Nanobody design against a Tateyamaria substrate-binding protein

The target is the substrate-binding protein of a phosphate/phosphite/phosphonate ABC transporter from Tateyamaria, or possibly one domain of it. The site consists largely of loops, with parts of neighbouring helices and strands, and mixes nonpolar, polar and charged side chains.

Target sequence: MIAFLGMYDMPHAASAYDRLWAAIRDDLGAGPKNIDRSIDPWTAWQSLDLVLAQTCGLPYRARLFDQVNLVGTPDYGLRDCPKGYYYSYLVRRRGETRNLRDLVHGGTIAFNEPLSQSGWAAPVAYLADLGLGPVETMQTGAHLASARAVLAGHADYAAIDAITYLMWDYAEPQVFADLEAFTRTEPTPGLPFITSRTADPKPIAAAVTRAIDGLSAEDRDILMLKGLAQIPQESYRALPIPPLP

The binder is a nanobody (VHH) with this starting sequence: QLQLQESGPGLVKPSETLSLTCTVSGGSISKNGYLWGWIRQPPGKGLEWIGHITQSGYTDYNPSLENRVTISVDTSKNQFSLKLSSVTAADTAVYYCARGFAGGDYYEDPDYWYRGQGTLVTVSS

Folding the sequences together gives this model.
């Protein structure tokens, strides 16, 4: 049996995620004792032994939608978006003076990976709505690596998952003091919880909802979790597949 | 199943360059979504992330080591390598090659990596 909650499982949040998983497992009466932190995400997402995982909306709509069952979408309470929705911050070095058009035309976007909603699909869609597109790209493998690439001058801007950005600000605000969020993308469905195709998602969704409701105030703040929203498959699948970088 | 095997000299003289290779089997370095990294554990100390490389050649290094570290990838051989220059006795450690991924966004924490068996490298005259 597999539990994979690695999408926002940062060091400062790790104990809070362990307590959340323990509450879910105890409510279900089934599941692994511990979250698996080193499993390949694709192995976890596609396993018939999956109890609960979080995945990204782009892997879900591109590949997983007919292989897994949706449990629900955690709500992180982001401002100015529907429950269970999120967006990316576009970030640059603090002190950057180029306007967006010049930054895009003369600069390099750092992105974590091609199958990232927040790191690639969202900024591509945002720029396309303005008649723009990334010119130079740099694949870094992670949001943290993208932020460091911008700070170091190897890249000029990046799109960072807003939840990840806010968790950085909560945990270590001085480390990224020279990074500036200068705009955000349009809200889209957040990173859904999924289970195995052969599992009933309804008892799992109920256990997750009760576990989130039962979080201590401290753990709720660390995890940023407000509840579990039900966002249908159709809302995820309505979003486009971005061009390859 | 994925296997990671470290190889290279077990003894390096001070001021020289430590050089290790990781051979990957049961998986492909050329796939998107993975980080190929090096982690070390000095005697009696905790694990330390050294740095990593993506299949496209993008590197990120531990700031405390970045001036001395080079990580490279050879996708045709399914291998990646570590060079650590100007070594001292403080660089004596067990060195692990490892695979990471974008999930969690905290690849500096060694607990988020799938590690090989490790190889002891001693820096000594």
């Amino acid at each position: 049996m597999i539990a994979f909650l690695g999408m926002y499982d940062m060091p400062h949040a790790a104990s809070a995620y362990d307590r959340l998983w323990a509450a879910i497992r105890d409510d279900l009466g089934a599941g692994p004792k511990n979250i698996d932190r080193s499993i390949d995400p694709w192995t976890a997402w596609q396993s018939l032994d999956l109890v609960l995982a979080q995945t990204c909306g782009l892997p879900y709509r591109a590949r997983l939608f007919d292989q897994v069952n949706l449990v629900g979408t955690p709500d992180y309470g982001l401002r100015d978006c529907p429950k269970g929705y999120y967006y990316s911050y576009l970030v640059r070095r603090r002190g950057e003076t180029r306007n967006l058009r010049d930054l895009v035309h003369g600069g390099t976007i750092a992105f974590n990976e091609p199958l990232s909603q927040s790191g690639w699909a969202a900024p591509v869609a945002y720029l396309a709505d303005l008649g723009l597109g990334p010119v130079e790209t740099m694949q870094t493998g992670a949001h943290l690596a993208s932020a460091r690439a911008v700070l170091a001058g190897h890249a000029d801007y990046a799109a960072i998952d807003a939840i990840t950005y806010l968790m950085w600000d909560y945990a270590e605000p001085q480390v990224f003091a020279d990074l500036e969020a200068f705009t955000r993308t349009e809200p889209t469905p957040g990173l859904p919880f999924i289970t195995s195709r052969t599992a009933d998602p309804k008892p799992i969704a109920a256990a997750v909802t009760r576990a989130i409701d039962g979080l201590s105030a401290e753990d709720r703040d660390i995890l940023m979790l407000k509840g579990l929203a039900q966002i249908p498959q159709e809302s995820y699948r309505a979003l486009p597949i971005p061009p390859l970088p | 199943q994925l296997q990671l095997q470290e190889s290279g000299p077990g003894l390096v003289k001070p001021s020289e360059t430590l050089s290790l290779t990781c051979t990957v089997s049961g998986g492909s370095i050329s796939k998107n979504g993975y980080l190929w990294g090096w982690i070390r554990q000095p005697p009696g100390k905790g694990l330390e992330w050294i740095g990593h490389i993506t299949q496209s050649g993008y590197t990120d290094y531990n700031p405390s080591l970045e001036n001395r570290v080079t990580i490279s990838v050879d996708t045709s051989k399914n291998q990646f390598s570590l060079k650590l220059s100007s070594v001292t006795a403080a660089d004596t450690a067990v060195y692990y090659c490892a695979r990471g991924f974008a999930g969690g966004d905290y690849y500096e924490d060694p607990d988020y990596w799938y590690r090989g068996q490790g190889t002891l490298v001693t820096v000594s005259s």

Residues are numbered sequentially along each chain, not by an antibody scheme. Every structure here is predicted, and every statement about binding is computed from those structures rather than measured.

1. N32L+D60Q ranks far worse than the starting design. Before the replacements, binder Asn32 in CDR1 rests against target Pro114 and hydrogen-bonds to Gln139, while binder Asp60 in CDR2 forms a salt bridge with target Arg148. The variant cannot be placed reliably on the target. Leucine cannot make that hydrogen bond and glutamine lacks the charge, so either loss may be responsible.

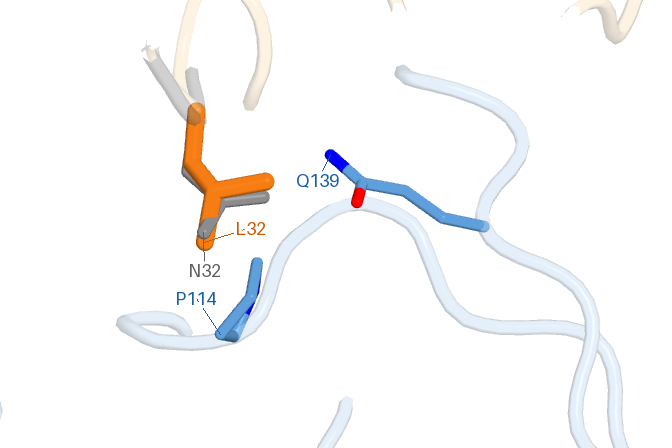
N32L beside target Pro114 and Gln139, with the old side chain in gray, the new one in orange and target residues in blue. Each close-up shows one of several predicted models, with close polar atoms joined by dashes; the text follows the consensus of the predictions, so the two can differ.

2. With Y58R+W113F, predicted affinity falls sharply. Binder Tyr58 in CDR2 lies across target Met138, Thr140 and Ala149, whereas Trp113 in CDR3 only grazes target Ser38. No dependable pose emerges for the variant. The tyrosine's broader contact makes it the likelier cause, but this trial cannot separate the two.

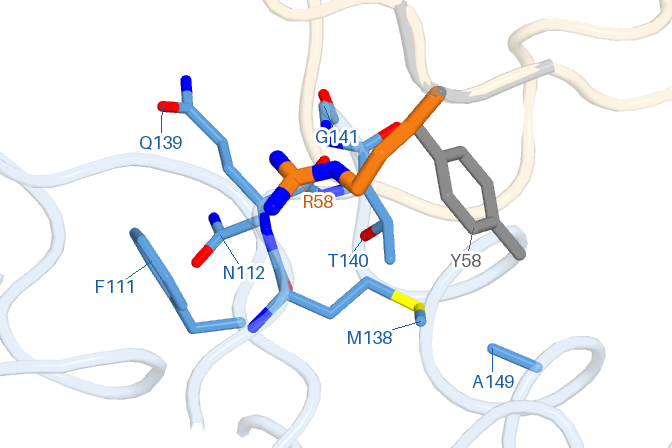
Y58R laid onto the earlier design's pose, near target Met138, Thr140 and Ala149.

3. Y107R is a poorer predicted binder than the starting design. Tyr107 in CDR3 sits against target Ala142, Leu144 and Ala145 and hydrogen-bonds to the Ala145 backbone; arginine only brushes Ala142. Nearby, binder Asp105 gains contact with target Tyr8 but loses its packing against His143 and its bond to the Leu144 backbone. This nonpolar patch probably suits a ring better than a flexible, charged chain.

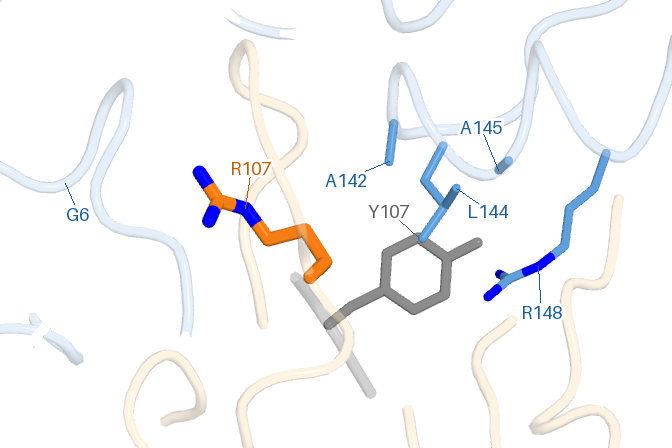
Y107R with target Ala142, Leu144, Ala145 and Arg148.

4. G33K+Y34V is predicted to be severely damaging. In CDR1, Gly33 lightly touches target Glu113 and Gln139, and Tyr34 both contacts and hydrogen-bonds to target Asp40. The variant's placement is too uncertain to read. Lysine may crowd the space around the glycine, and valine cannot supply the tyrosine's bond, but neither effect is isolated.

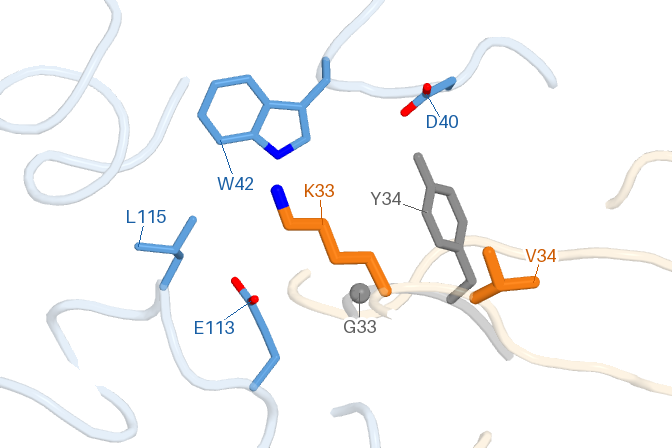
G33K+Y34V with target Asp40, Trp42, Glu113 and Leu115.

5. Y58K ranks far worse than the starting design. Replacing the binder's ring against target Met138, Thr140 and Ala149 with lysine is enough to leave no reliable pose. A broad, uncharged face seems to fit here better than a slender cation, which also agrees with the arginine in trial 2.

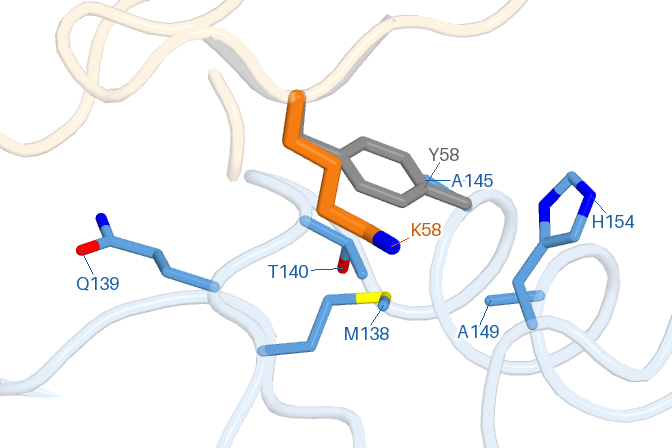
Y58K laid onto the earlier design's pose, near target Met138, Thr140, Ala149 and His154.

6. Predicted affinity falls steeply for Y34L+Y58A. The binder gives up one tyrosine at target Asp40 and another at the Met138 patch, and the complex is no longer modelled with confidence. Alanine adds no charge, so lost ring packing could explain all the replacements at position 58, although Y34L may contribute here.

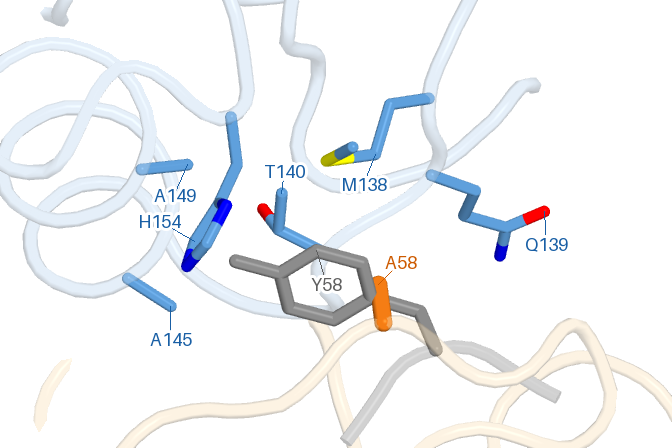
Y58A with target Met138, Thr140, Ala149 and His154.

7. D109R is a better predicted binder and becomes the best design so far. Asp109 in CDR3 scarcely reaches target Pro11. The arginine lies near target Arg37, a pairing of like charges that would normally be unfavorable. Elsewhere, binder Thr54 comes to rest against target Thr140, but the contacts do not clearly explain the gain.

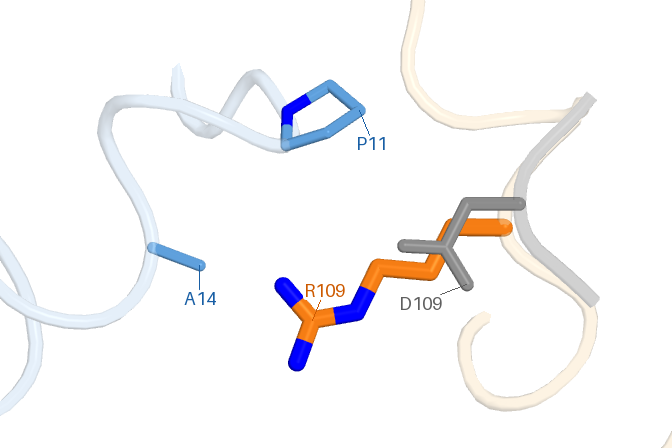
D109R with target Pro11 and Ala14.

8. Y107F, made on the D109R design, is predicted to be tolerated, ranking about the same, and is not kept. The binder's ring stays against target Ala142 and Leu144 but loses its hydrogen bond to Arg148. Binder Arg109 gains contact with target Ala14, while binder Thr54 leaves target Thr140. The ring appears to matter more than its hydroxyl.

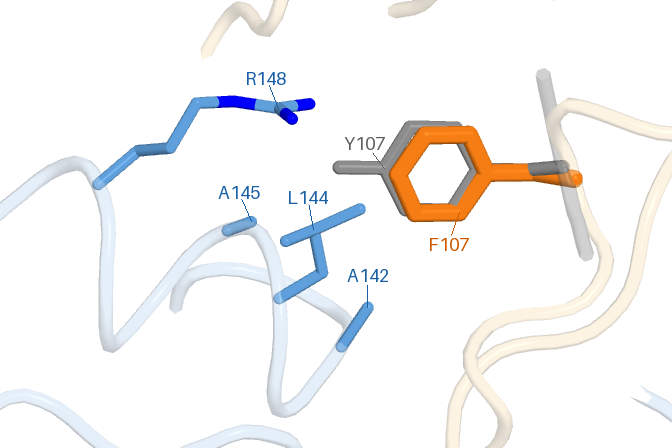
Y107F with target Ala142, Leu144, Ala145 and Arg148.

9. With T54V, predicted affinity rises greatly, and the replacement is carried forward alongside D109R. Thr54 in CDR2 presses on target Thr140, whereas valine only skims Gln139, Thr140 and Gly141. The gains lie elsewhere: binder His52 hydrogen-bonds to the target's Thr140 backbone, binder Tyr58 bonds to target His154, and binder Asp105 meets target Met10. Binder Tyr34 releases target Asp40, and binder Tyr112 loses a bond to target Arg37. Exchanging a hydroxyl for a methyl may let CDR2 settle so that neighbouring residues fit better.

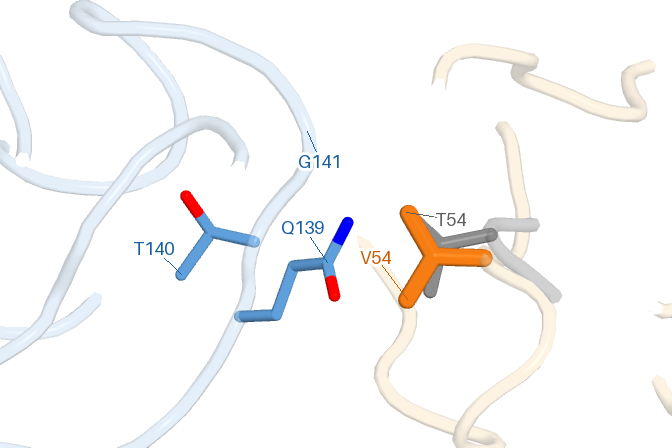
T54V with target Gln139, Thr140 and Gly141.

10. G103A ranks worse than the best design so far. Gly103 in CDR3 makes only glancing contact with target Met7, Asn112, Glu113 and Gly141; alanine leans on Met7. Binder Tyr34 returns to target Asp40, but the hydrogen bonds that binder His52 and Tyr58 gained in trial 9 disappear. With the loop arranged this way, the added methyl may nudge CDR2 out of position.

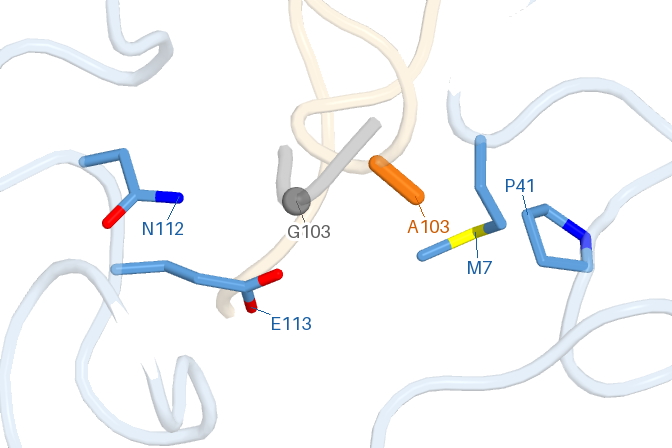
G103A with target Met7, Pro41, Asn112 and Glu113.

11. Y112Q is a much poorer predicted binder. Tyr112 in CDR3 lies against target Gly6, Asp9 and Arg37 and hydrogen-bonds to Asp9. Glutamine keeps a bond to Asp9 and the Arg37 contact but covers less surface, and binder His52 and Asp105 also lose hydrogen bonds. The bond to Asp9 seems insufficient without a larger side chain behind it.

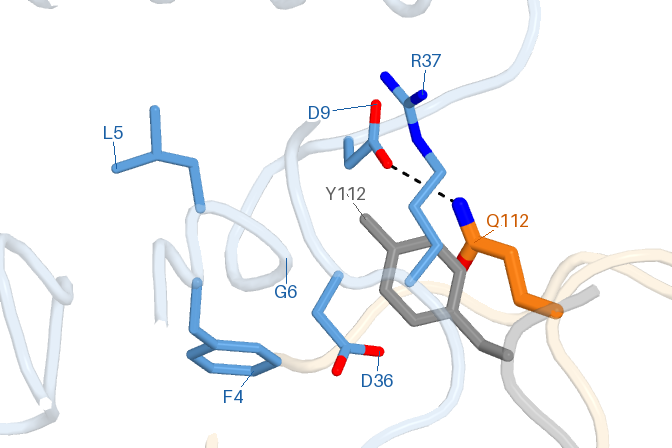
Y112Q with target Gly6, Asp9 and Arg37.

12. G103S+D111S is predicted to be highly damaging. Binder Ser103 gains a backbone hydrogen bond to target Glu113, but binder position 111 loses its contact with target Arg37 and finds no lasting substitute. Also in CDR3, Asp105 leaves target Tyr8 and Met10, and Tyr107 loses its bond to target Arg148. New hydrogen bonds apparently fail to offset a disturbed loop, and either replacement could be the cause.

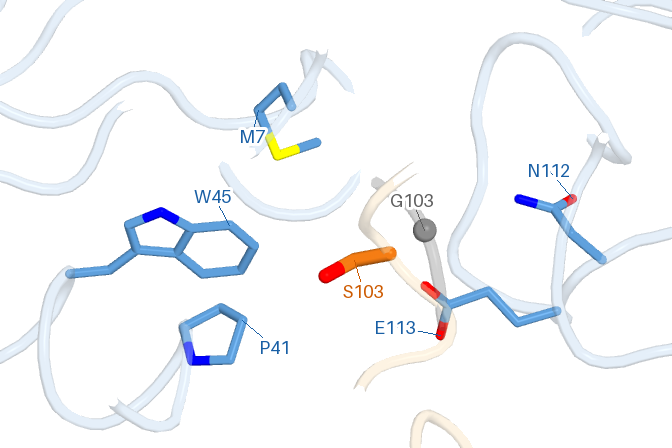
G103S with target Met7, Pro41, Trp45, Asn112 and Glu113.

13. F101L+G103N ranks far worse. Binder Phe101 spans target Ile39, Asp40 and Pro41, while leucine reaches only Pro41. Binder Asn103 meets target Met7, the pose shifts, and the hydrogen bonds from binder His52 and Tyr58 are lost as in trial 10. Both the missing ring and the extra bulk at 103 are plausible causes.

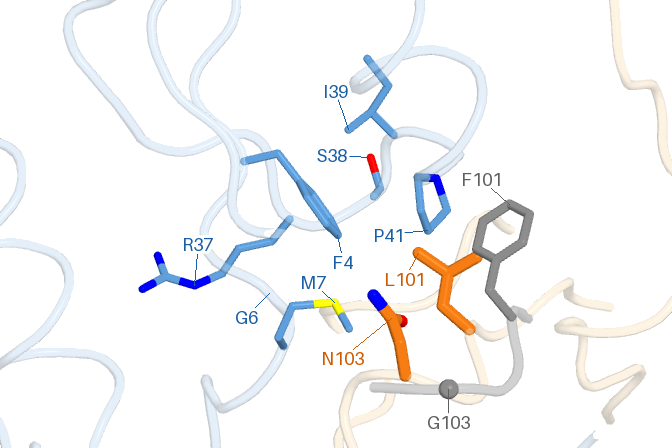
F101L+G103N with target Phe4, Met7, Ile39 and Pro41.

14. Q55H leaves predicted affinity essentially unchanged and is not kept. Gln55 in CDR2 hydrogen-bonds to target Gln139, which histidine merely brushes. That bond therefore seems to contribute little, as is common when water can replace a polar partner.

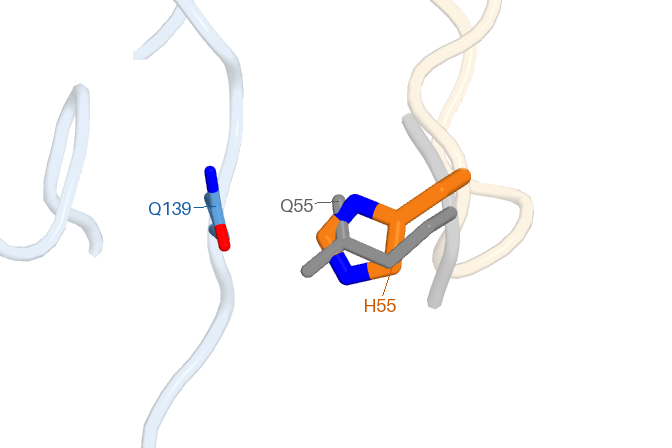
Q55H with target Gln139.

15. G103A+Y107F is predicted to be advantageous, and both replacements join the best design so far. Binder Ala103 now nestles against target Pro41 and Trp45, rather than Met7 as in trial 10. Binder Phe107 gives up the tyrosine's bonds to target Ala145 and Arg148, settles among Met10, Pro11, Leu144 and Trp168, and forms backbone-to-backbone hydrogen bonds with Gly6 and Met7. The backbone of binder Gly104 bonds to target Asn112 and Glu113, and framework Trp49 meets target Arg148, though binder His52 loses its bond. Alone, G103A ranks worse, and Y107F is neutral in the design preceding T54V. Together they appear to allow a different CDR3 arrangement, in which a ring without a hydroxyl suits its nonpolar surroundings.

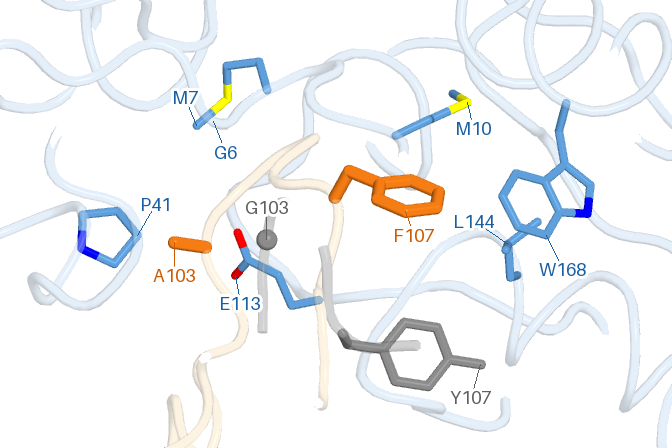
G103A+Y107F, with the old binder laid onto the new pose, near target Met7, Met10, Pro41, Leu144 and Trp168.

16. Y112R ranks about level with the best design so far and is not kept. Binder Tyr112 now rests only on target Arg37. Arginine preserves that contact and adds a salt bridge to target Asp9, but also brings its charge close to Arg37. Attraction and repulsion may roughly cancel.

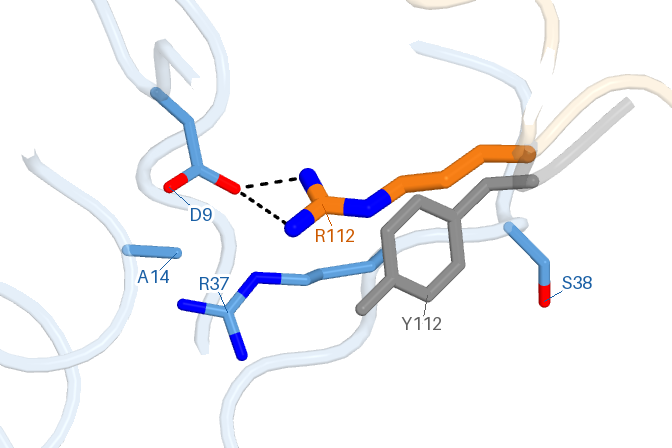
Y112R with target Asp9, Ala14, Arg37 and Ser38.

The best design overall is T54V+G103A+Y107F+D109R. It is a far better predicted binder than the starting design, and its interface is modelled with confidence.

Final sequence: QLQLQESGPGLVKPSETLSLTCTVSGGSISKNGYLWGWIRQPPGKGLEWIGHIVQSGYTDYNPSLENRVTISVDTSKNQFSLKLSSVTAADTAVYYCARGFAAGDYFERPDYWYRGQGTLVTVSS

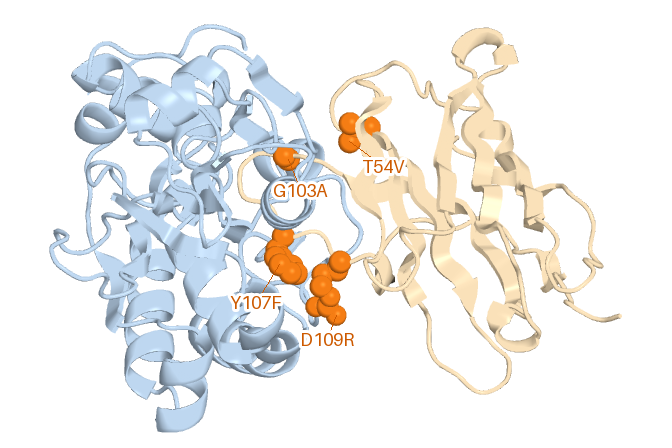
The whole final complex, with the target in pale blue, the binder in pale orange and side chains that differ from the start as orange spheres.

The predictions favor a binder whose CDR3 lays aromatic rings on the target's nonpolar patches: Phe101 on target Ile39 to Pro41, Tyr106 on target Phe4 and Met7, and Phe107 among target Met10, Leu144 and Trp168. Binder position 103 is best kept small, with alanine favored only alongside Phe107. Binder Asp105 hydrogen-bonds to target Tyr86, Ser116, Ser118 and His143, although neither it nor Tyr106 is tested by replacement. Near target Arg37, position 112 accepts a large side chain, tyrosine or arginine, and arginine is preferred to aspartate at 109 for unclear reasons.

In CDR2, the predictions favor valine at 54 and tyrosine at 58, the latter against target Met138, Thr140 and His154. They also favor keeping binder Asp60 opposite target Arg148 and CDR1 Asn32 opposite target Gln139, though these are tested only as a pair. They argue against a positive charge in place of the ring at 58 or 107 and against glutamine at 112. Less certainly, because the replacements come in pairs, they also discourage polar side chains at 103, leucine at 101, serine at 111 and changes to Gly33 and Tyr34.